# A helical minibinder against ribosomal protein uL6

The starting design was a helical minibinder of 63 residues, set against the large ribosomal subunit protein uL6 from Pseudomonadota. All structures and binding outcomes here were computed from modelled interfaces, not measured.

Target sequence: MSRIAKYPVVVPSGVEVTITSDNIRVKGPLGELNQPLSGDVAIKHEDGKLTFAKTNDTRHAQAMSGTIRALVNNMVIGVSKGFERRLTLVGVGYRAQVQGTNLKLELGFSHDVVHPLPAGIKAECPSQTEIVIKGFDKQAVGQVAAKIRGYRPPEPYKGKGVRYADEHVVIKEVKKK

Starting design: EISYQDFFIAEGRRRIQDPELRERFIKLVESGDLIGAFKAYAEVRGDYDTTEEFLEDFLEAEQ

Predicted structure:
């Protein structure tokens, strides 16, 4: 049994779980998510917990049991508490602003970048240089944050660009100043 | 019932938003390079924690 699959997922109050042979549906205050299942993993919902067990002795069933547990754990957290990813902008004149369901970025290009936010994703700008991406789907939050960073990633000389708030950016010393 | 490769190909089609990364991920899975596929996926997600859990569990099963 996978090390990760041993640990039950606690289902908090307000979260509903529906398990079928080919899907697990997790619904909470913030949203609803579905995860297709393979036949290699059996999920049981007892005493407010989800447990995950391989259905056969194959190496794939062992790996899949841990994988499904990790995915379902994120679904439970996401629909109950939510996820967020924070970004900062570094550079003179770099700014971010929420405009309805779009995120507008001024990143020193000849034009502004306007990024449409997908359903279930919200953005906040606590300041003109800070972005908080929020949602109930961890993977979707991460993908949106990565795309926004990708419009102008940090460059190695002054660190100008969009970075994760907790990202360490290595600045190269220029010997021939 | 469903092979490990078929599962991750379907997940890549369902979950990866960027079409170029989706194609790259699926090709890596089809070639049997799951480590390469998950590394490419981690770059797009910007979240190593969940990806490291996937890789750790998968590598234990393959070893």
């Amino acid at each position: 049994m996978s090390r990760i699959a041993k640990y039950p997922v606690v289902v908090p109050s307000g979260v509903e779980v529906t398990i079928t042979s080919d899907n697990i549906r997790v619904k909470g205050p913030l949203g609803e998510l579905n995860q297709p299942l393979s036949g290699d993993v059996a999920i049981k919902h007892e005493d407010g917990k989800l447990t995950f067990a391989k259905t056969n002795d194959t190496r794939h069933a062992q790996a899949m049991s841990g994988t499904i547990r990790a995915l379902v754990n994120n679904m439970v957290i996401g629909v109950s508490k939510g996820f967020e990813r924070r970004l900062t902008l570094v550079g003179v004149g770099y700014r971010a602003q929420v405009q309805g369901t779009n995120l507008k970025l001024e990143l020193g290009f000849s034009h502004d970048v306007v990024h449409p936010l997908p359903a279930g994703i919200k953005a906040e700008c606590p300041s003109q240089t800070e972005i908080v991406i929020k949602g109930f789907d961890k993977q979707a939050v991460g993908q949106v944050a990565a795309k926004i960073r990708g419009y102008r990633p940090p460059e190695p000389y002054k660190g100008k660009g969009v970075r994760y708030a907790d990202e360490h950016v290595v600045i190269k010393e220029v010997k021939k100043k | 019932e469903i092979s490990y490769q078929d599962f991750f190909i379907a997940e890549g089609r369902r979950r990866i938003q960027d079409p170029e990364l989706r194609e790259r991920f699926i090709k890596l899975v089809e070639s049997g390079d799951l480590i390469g596929a998950f590394k490419a996926y981690a770059e797009v997600r910007g979240d190593y924690d969940t990806t490291e859990e996937f890789l750790e569990d998968f590598l234990e099963a393959e070893q």

On the binder's first helix, Tyr4, Phe7 and Phe8 gathered around target Met64, Glu11 and Arg14 reached the strand carrying target Gln35, and Arg15 formed a salt bridge with target Asp137. From the third helix, Tyr41 and Arg45 lay against target Gln139, while Asp47 in the next loop paired with target Lys138. The fourth helix ran past target Asn74, Thr67, Ala63 and Arg59.

## Round 1: Y41A+R45F

Y41A+R45F was predicted to diminish binding greatly. Binder Tyr41 had hydrogen-bonded to target Gln139, and both it and Arg45 had rested against that residue. The variant could not be placed reliably, and the effects of the two changes could not be separated.

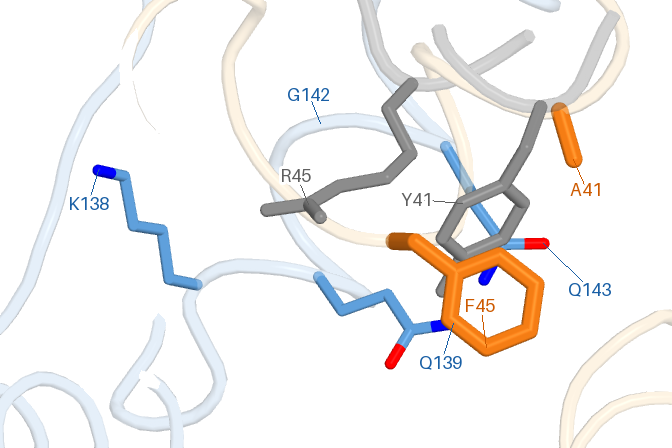
Y41A+R45F overlaid on the earlier pose, with old side chains grey, new ones orange, and target Lys138, Gln139, Gly142 and Gln143 blue. Only one of the repeated predictions is pictured each time, with dashes for its possible hydrogen bonds; a bond that most other predictions lack is treated as absent in the text.

## Round 2: R14T

With R14T, the design was expected to be a much weaker binder. Binder Arg14 had hydrogen-bonded to target Gln35 and the Asn34 backbone while lying against Pro36. No dependable pose emerged, probably because threonine is too short to span that strand.

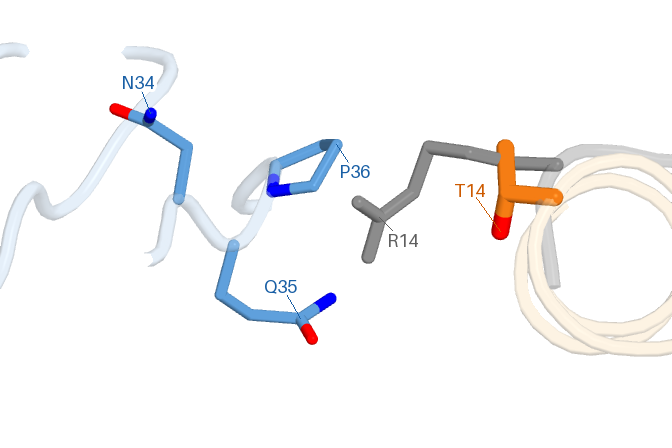
R14T overlaid on the earlier pose, beside target Asn34, Gln35 and Pro36.

## Round 3: E11R

The E11R variant was predicted to bind more weakly. Binder Glu11 had hydrogen-bonded to target Gln35, and with arginine the placement became uncertain. Replacing an acceptor with a positively charged donor, close to the binder's own Arg14 and Arg15, may have upset this polar cluster.

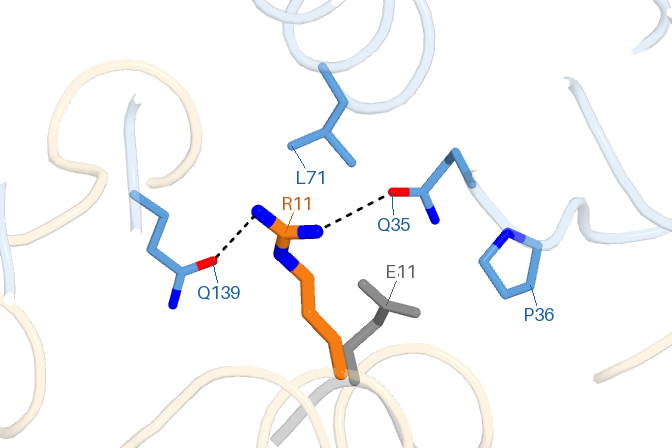
E11R with target Gln35, Pro36, Leu71 and Gln139.

## Round 4: Y4R

The modelled interface deteriorated with Y4R. The ring of binder Tyr4 had covered target His60 and Met64, a surface that a flexible, charged side chain probably suits less well. The variant had no trustworthy pose, and the starting design remained the baseline.

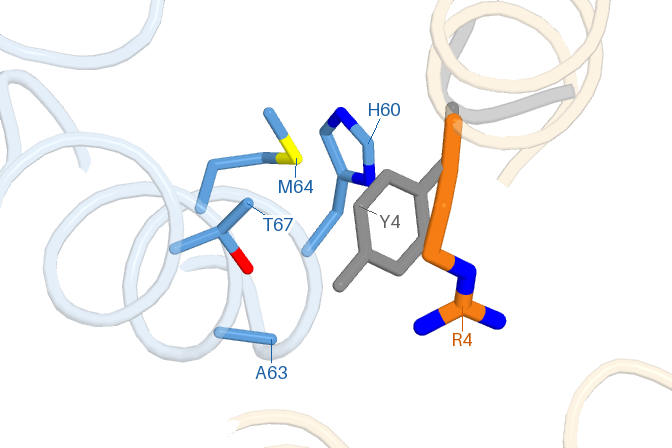
Y4R with target His60, Ala63, Met64 and Thr67.

## Round 5: F54I+D57A

F54I+D57A was predicted to boost binding greatly and became the baseline. Binder Ile54 sat against target Thr67, as phenylalanine had. Binder Ala57 kept the contact with target Ala63 but gave up aspartate's hydrogen bond to the Gly66 backbone.

Smaller nonpolar side chains may let the two helices settle together more easily. Alanine also favours helix formation and avoids the cost of partly burying a charge. Neither change was tried alone, so the credit belongs to the pair.

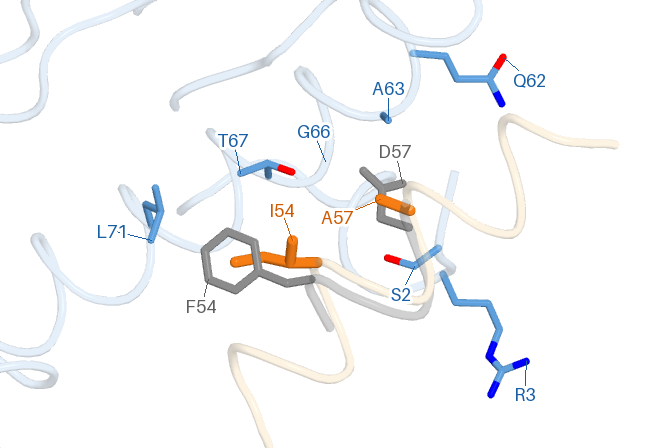
F54I+D57A with target residues including Ala63, Gly66 and Thr67.

## Round 6: V44A

With V44A, the design was predicted to bind more tightly, and the change was carried forward. Binder Val44 had only grazed target Gly142, Ala146 and Tyr164, and alanine just brushed Ala146. Such faint contacts do not explain the gain, though lower bulk or better helix propensity might.

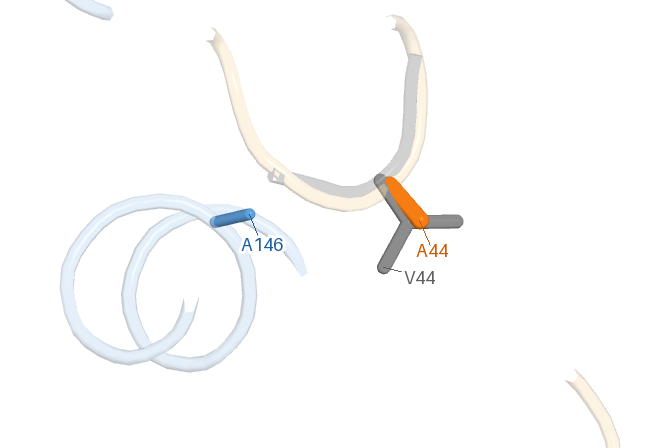
V44A beside target Ala146.

## Round 7: Y4T

Y4T was predicted to bind worse than the baseline. Binder Thr4 touched and hydrogen-bonded to target His60 but no longer reached Met64. Binder Phe7 also lost target Leu71, and binder Phe58 lost target Met64. Together with Y4R, this suggested that a broad aromatic surface matters more here than a polar group.

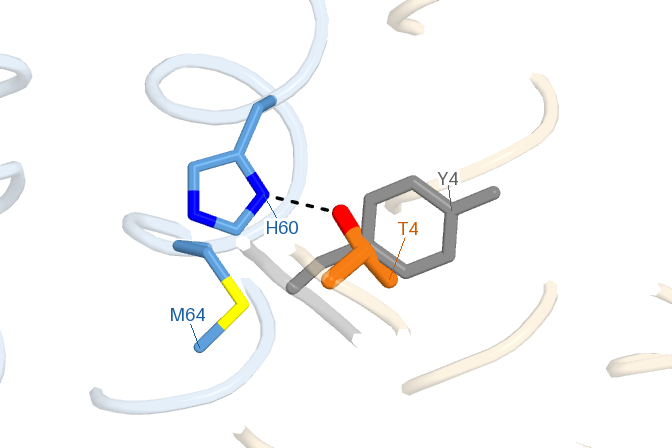
Y4T with target His60 and Met64.

## Round 8: A44Y

A44Y was expected to give a weaker binder. Where alanine had scarcely met the target, binder Tyr44 lay against target Gln143 and hydrogen-bonded to it. The fourth helix gained contacts with target Arg3, Gln62 and Gly66, but its Phe58 left Met64. The bulky ring may have changed how the binder sat, at a cost the new contacts did not repay.

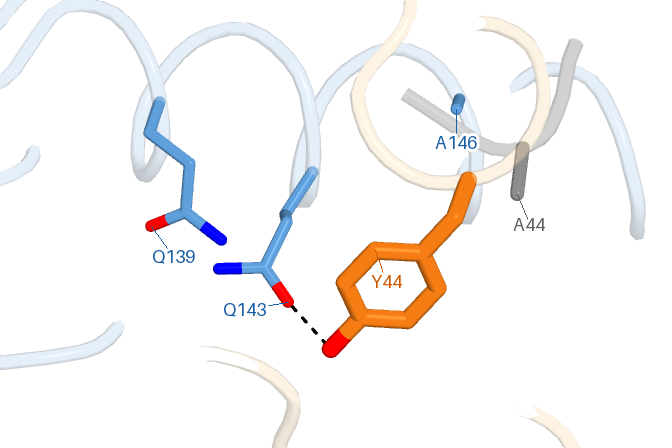
A44Y with target Gln139, Gln143 and Ala146.

## Round 9: R45K+E62K

R45K+E62K was predicted to diminish binding. Binder residue 45 moved from target Gln139 to Gln143, where it made a hydrogen bond. Binder Glu62 had formed a salt bridge with target Arg59 in the baseline, whereas Lys62 hardly reached it. Facing like charges is a plausible cause, although the changes were not separated.

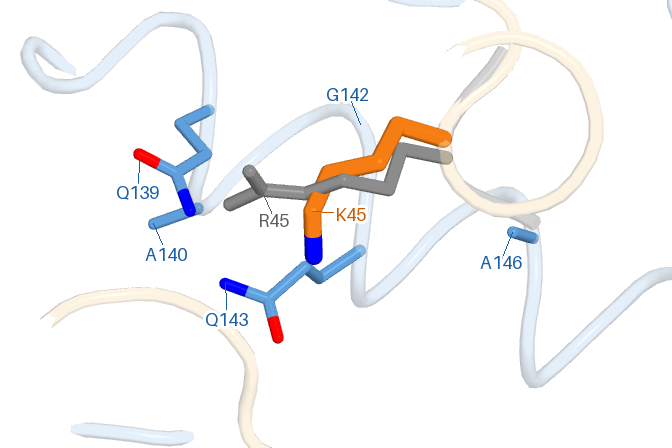
R45K with target residues including Gln139 and Gln143.

## Round 10: R14D+E62R

With R14D+E62R, the modelled interface deteriorated sharply. Binder Asp14 kept none of arginine's hold on target Asn34, Gln35 and Pro36, and binder Arg62 lost the salt bridge to target Arg59. Binder Tyr4 and Phe7 also shed hydrophobic contacts, although Arg15 picked up target Gln35. Given R14T, losing Arg14 probably contributed.

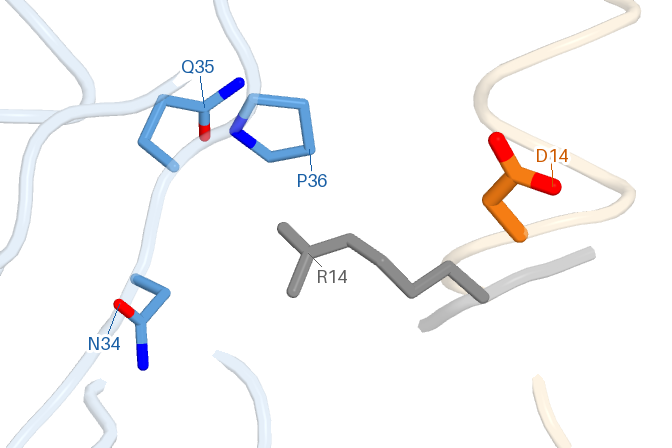
R14D with target Asn34, Gln35 and Pro36.

## Round 11: F7R

The F7R variant was predicted to bind far more weakly. Binder Phe7 had nestled against target Met64, Ile68 and Leu71, and with arginine no reliable placement was found. This hydrophobic patch probably offers a charge little in return for the water it must shed.

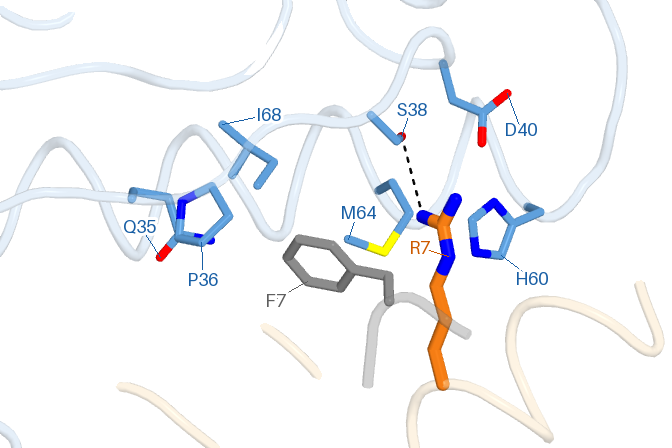
F7R with target residues including His60, Met64 and Ile68.

## Round 12: I2E+F7M

I2E+F7M was predicted to bind much worse. Binder residue 2 had no lasting target contact before or after, while Met7 lay on target His60 instead of the hydrophobic patch. The binder shifted, parting its Tyr4, Phe8 and Glu11 from target Met64, Thr67 and Gln35, respectively. Loss of the ring is a likely contributor, but I2E could also have disturbed the binder's fold.

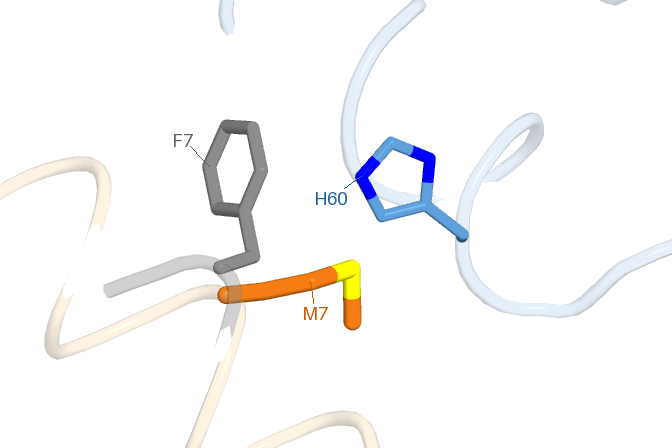
F7M beside target His60, with the old binder overlaid on the new pose.

## Round 13: R45T

The modelled interface improved with R45T, which joined the baseline. Binder Thr45 kept arginine's contact with target Gln139 and added Gln143, both through packing and through a hydrogen bond between their backbones. Binder Phe7 lost target Leu71, and binder Glu53 lost target Ala70. A short, neutral side chain may simply fit more easily against this target helix.

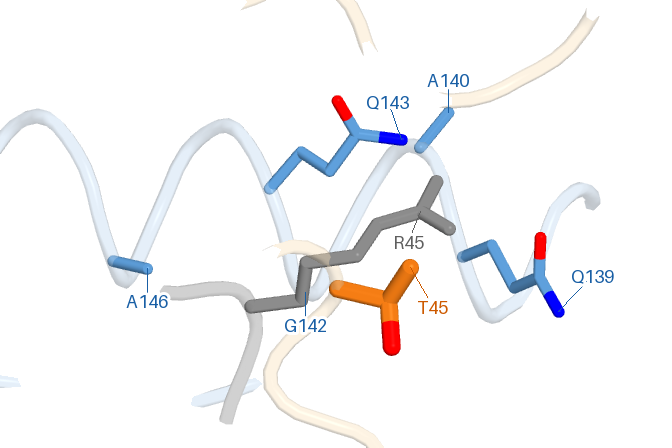
R45T with target residues including Gln139 and Gln143.

## Round 14: E1G

E1G left predicted binding about the same and was not kept. Binder Glu1 had made no consistent contact, and glycine only skimmed target Ser38, as might be expected of a loose chain end.

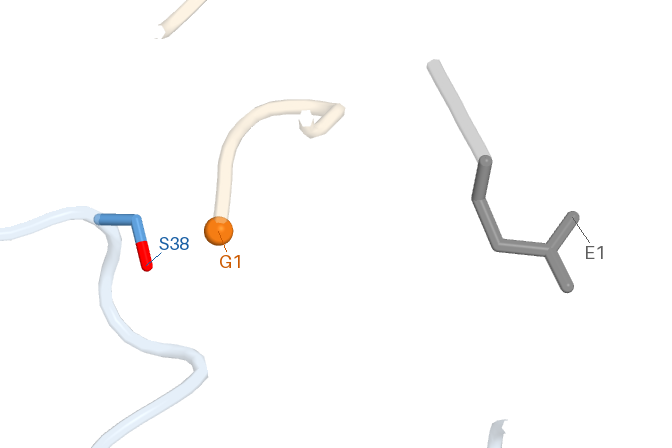
E1G beside target Ser38, with the old binder overlaid on the new pose.

## Round 15: A61I

With A61I, the design was expected to be a weaker binder. Binder Ala61 had rested on target Arg59. Isoleucine kept that contact, added a backbone hydrogen bond to it, and reached target His60 and Ala63, while binder Thr45 lost target Gln139. The local contacts do not account for the decline.

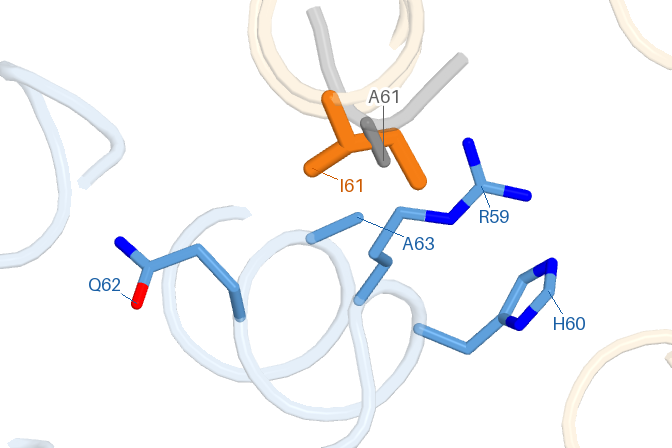
A61I with target Arg59, His60, Gln62 and Ala63.

## Round 16: A44E

A44E was predicted to diminish binding severely. Binder Ala44 had lightly touched target Gln143, and glutamate only brushed Ala146 and Tyr164, finding no charged partner. Binder Thr45 lost target Gln139 and its backbone bond to Gln143, and binder Phe58 lost target His60. With valine and tyrosine also behind alanine, this site appeared to favour a small side chain, with charge perhaps an extra burden.

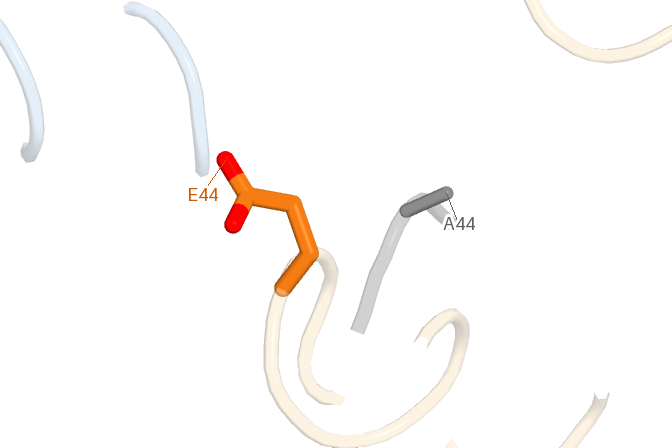
A44E with the old binder overlaid on the new pose and no target residue near enough to draw.

## Round 17: E1L

E1L made no appreciable difference to predicted binding, so the baseline stood. Binder Glu1 had been free of the target, and leucine merely grazed target Asp40. Binder Glu53 regained target Ala70, while binder Thr45 lost target Gln139 and the backbone bond to Gln143. Those Thr45 contacts alone therefore probably did not explain the earlier outcomes.

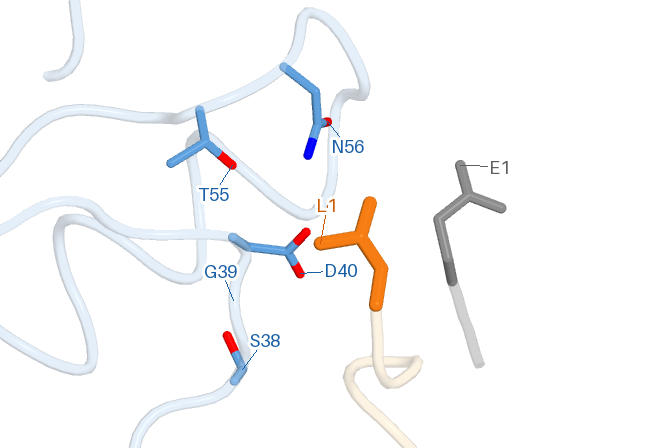
E1L near target Ser38, Gly39 and Asp40, with the old binder overlaid on the new pose.

## The final design: V44A+R45T+F54I+D57A

The best design combined the changes from rounds 5, 6 and 13 and was predicted to bind far more tightly than the start.

Final sequence: EISYQDFFIAEGRRRIQDPELRERFIKLVESGDLIGAFKAYAEATGDYDTTEEILEAFLEAEQ

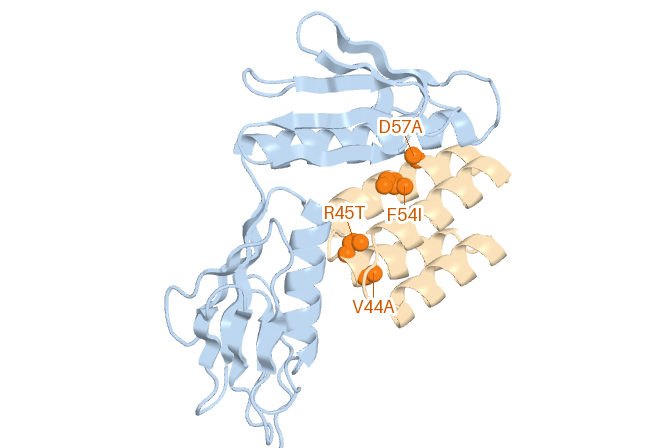
The final complex, with the target pale blue, the binder pale orange and the side chains of V44A+R45T+F54I+D57A as orange spheres.

## What this target wants from a binder

The predictions favoured aromatic rings at binder positions 4 and 7, covering target His60, Met64 and Ile68, with binder Phe8 and Phe58 alongside. They also favoured keeping binder Glu11 and Arg14 as hydrogen-bonding partners for the strand around target Gln35. Binder Tyr41 on target Gln139 and binder Glu62 on target Arg59 looked worth keeping, though each was changed only in a pair. The final model's salt bridges from binder Arg15 to target Asp137, and from binder Asp47 and Asp49 to target Lys138, went untested.

On the binder's third and fourth helices, the predictions favoured compact, uncharged side chains: Ala44, Thr45, Ala61, and Ile54 together with Ala57. They argued against charge on the hydrophobic patch, shortening Arg14, reversing the charge of Glu11, and adding bulk at positions 44 or 61, even where a larger side chain made new contacts.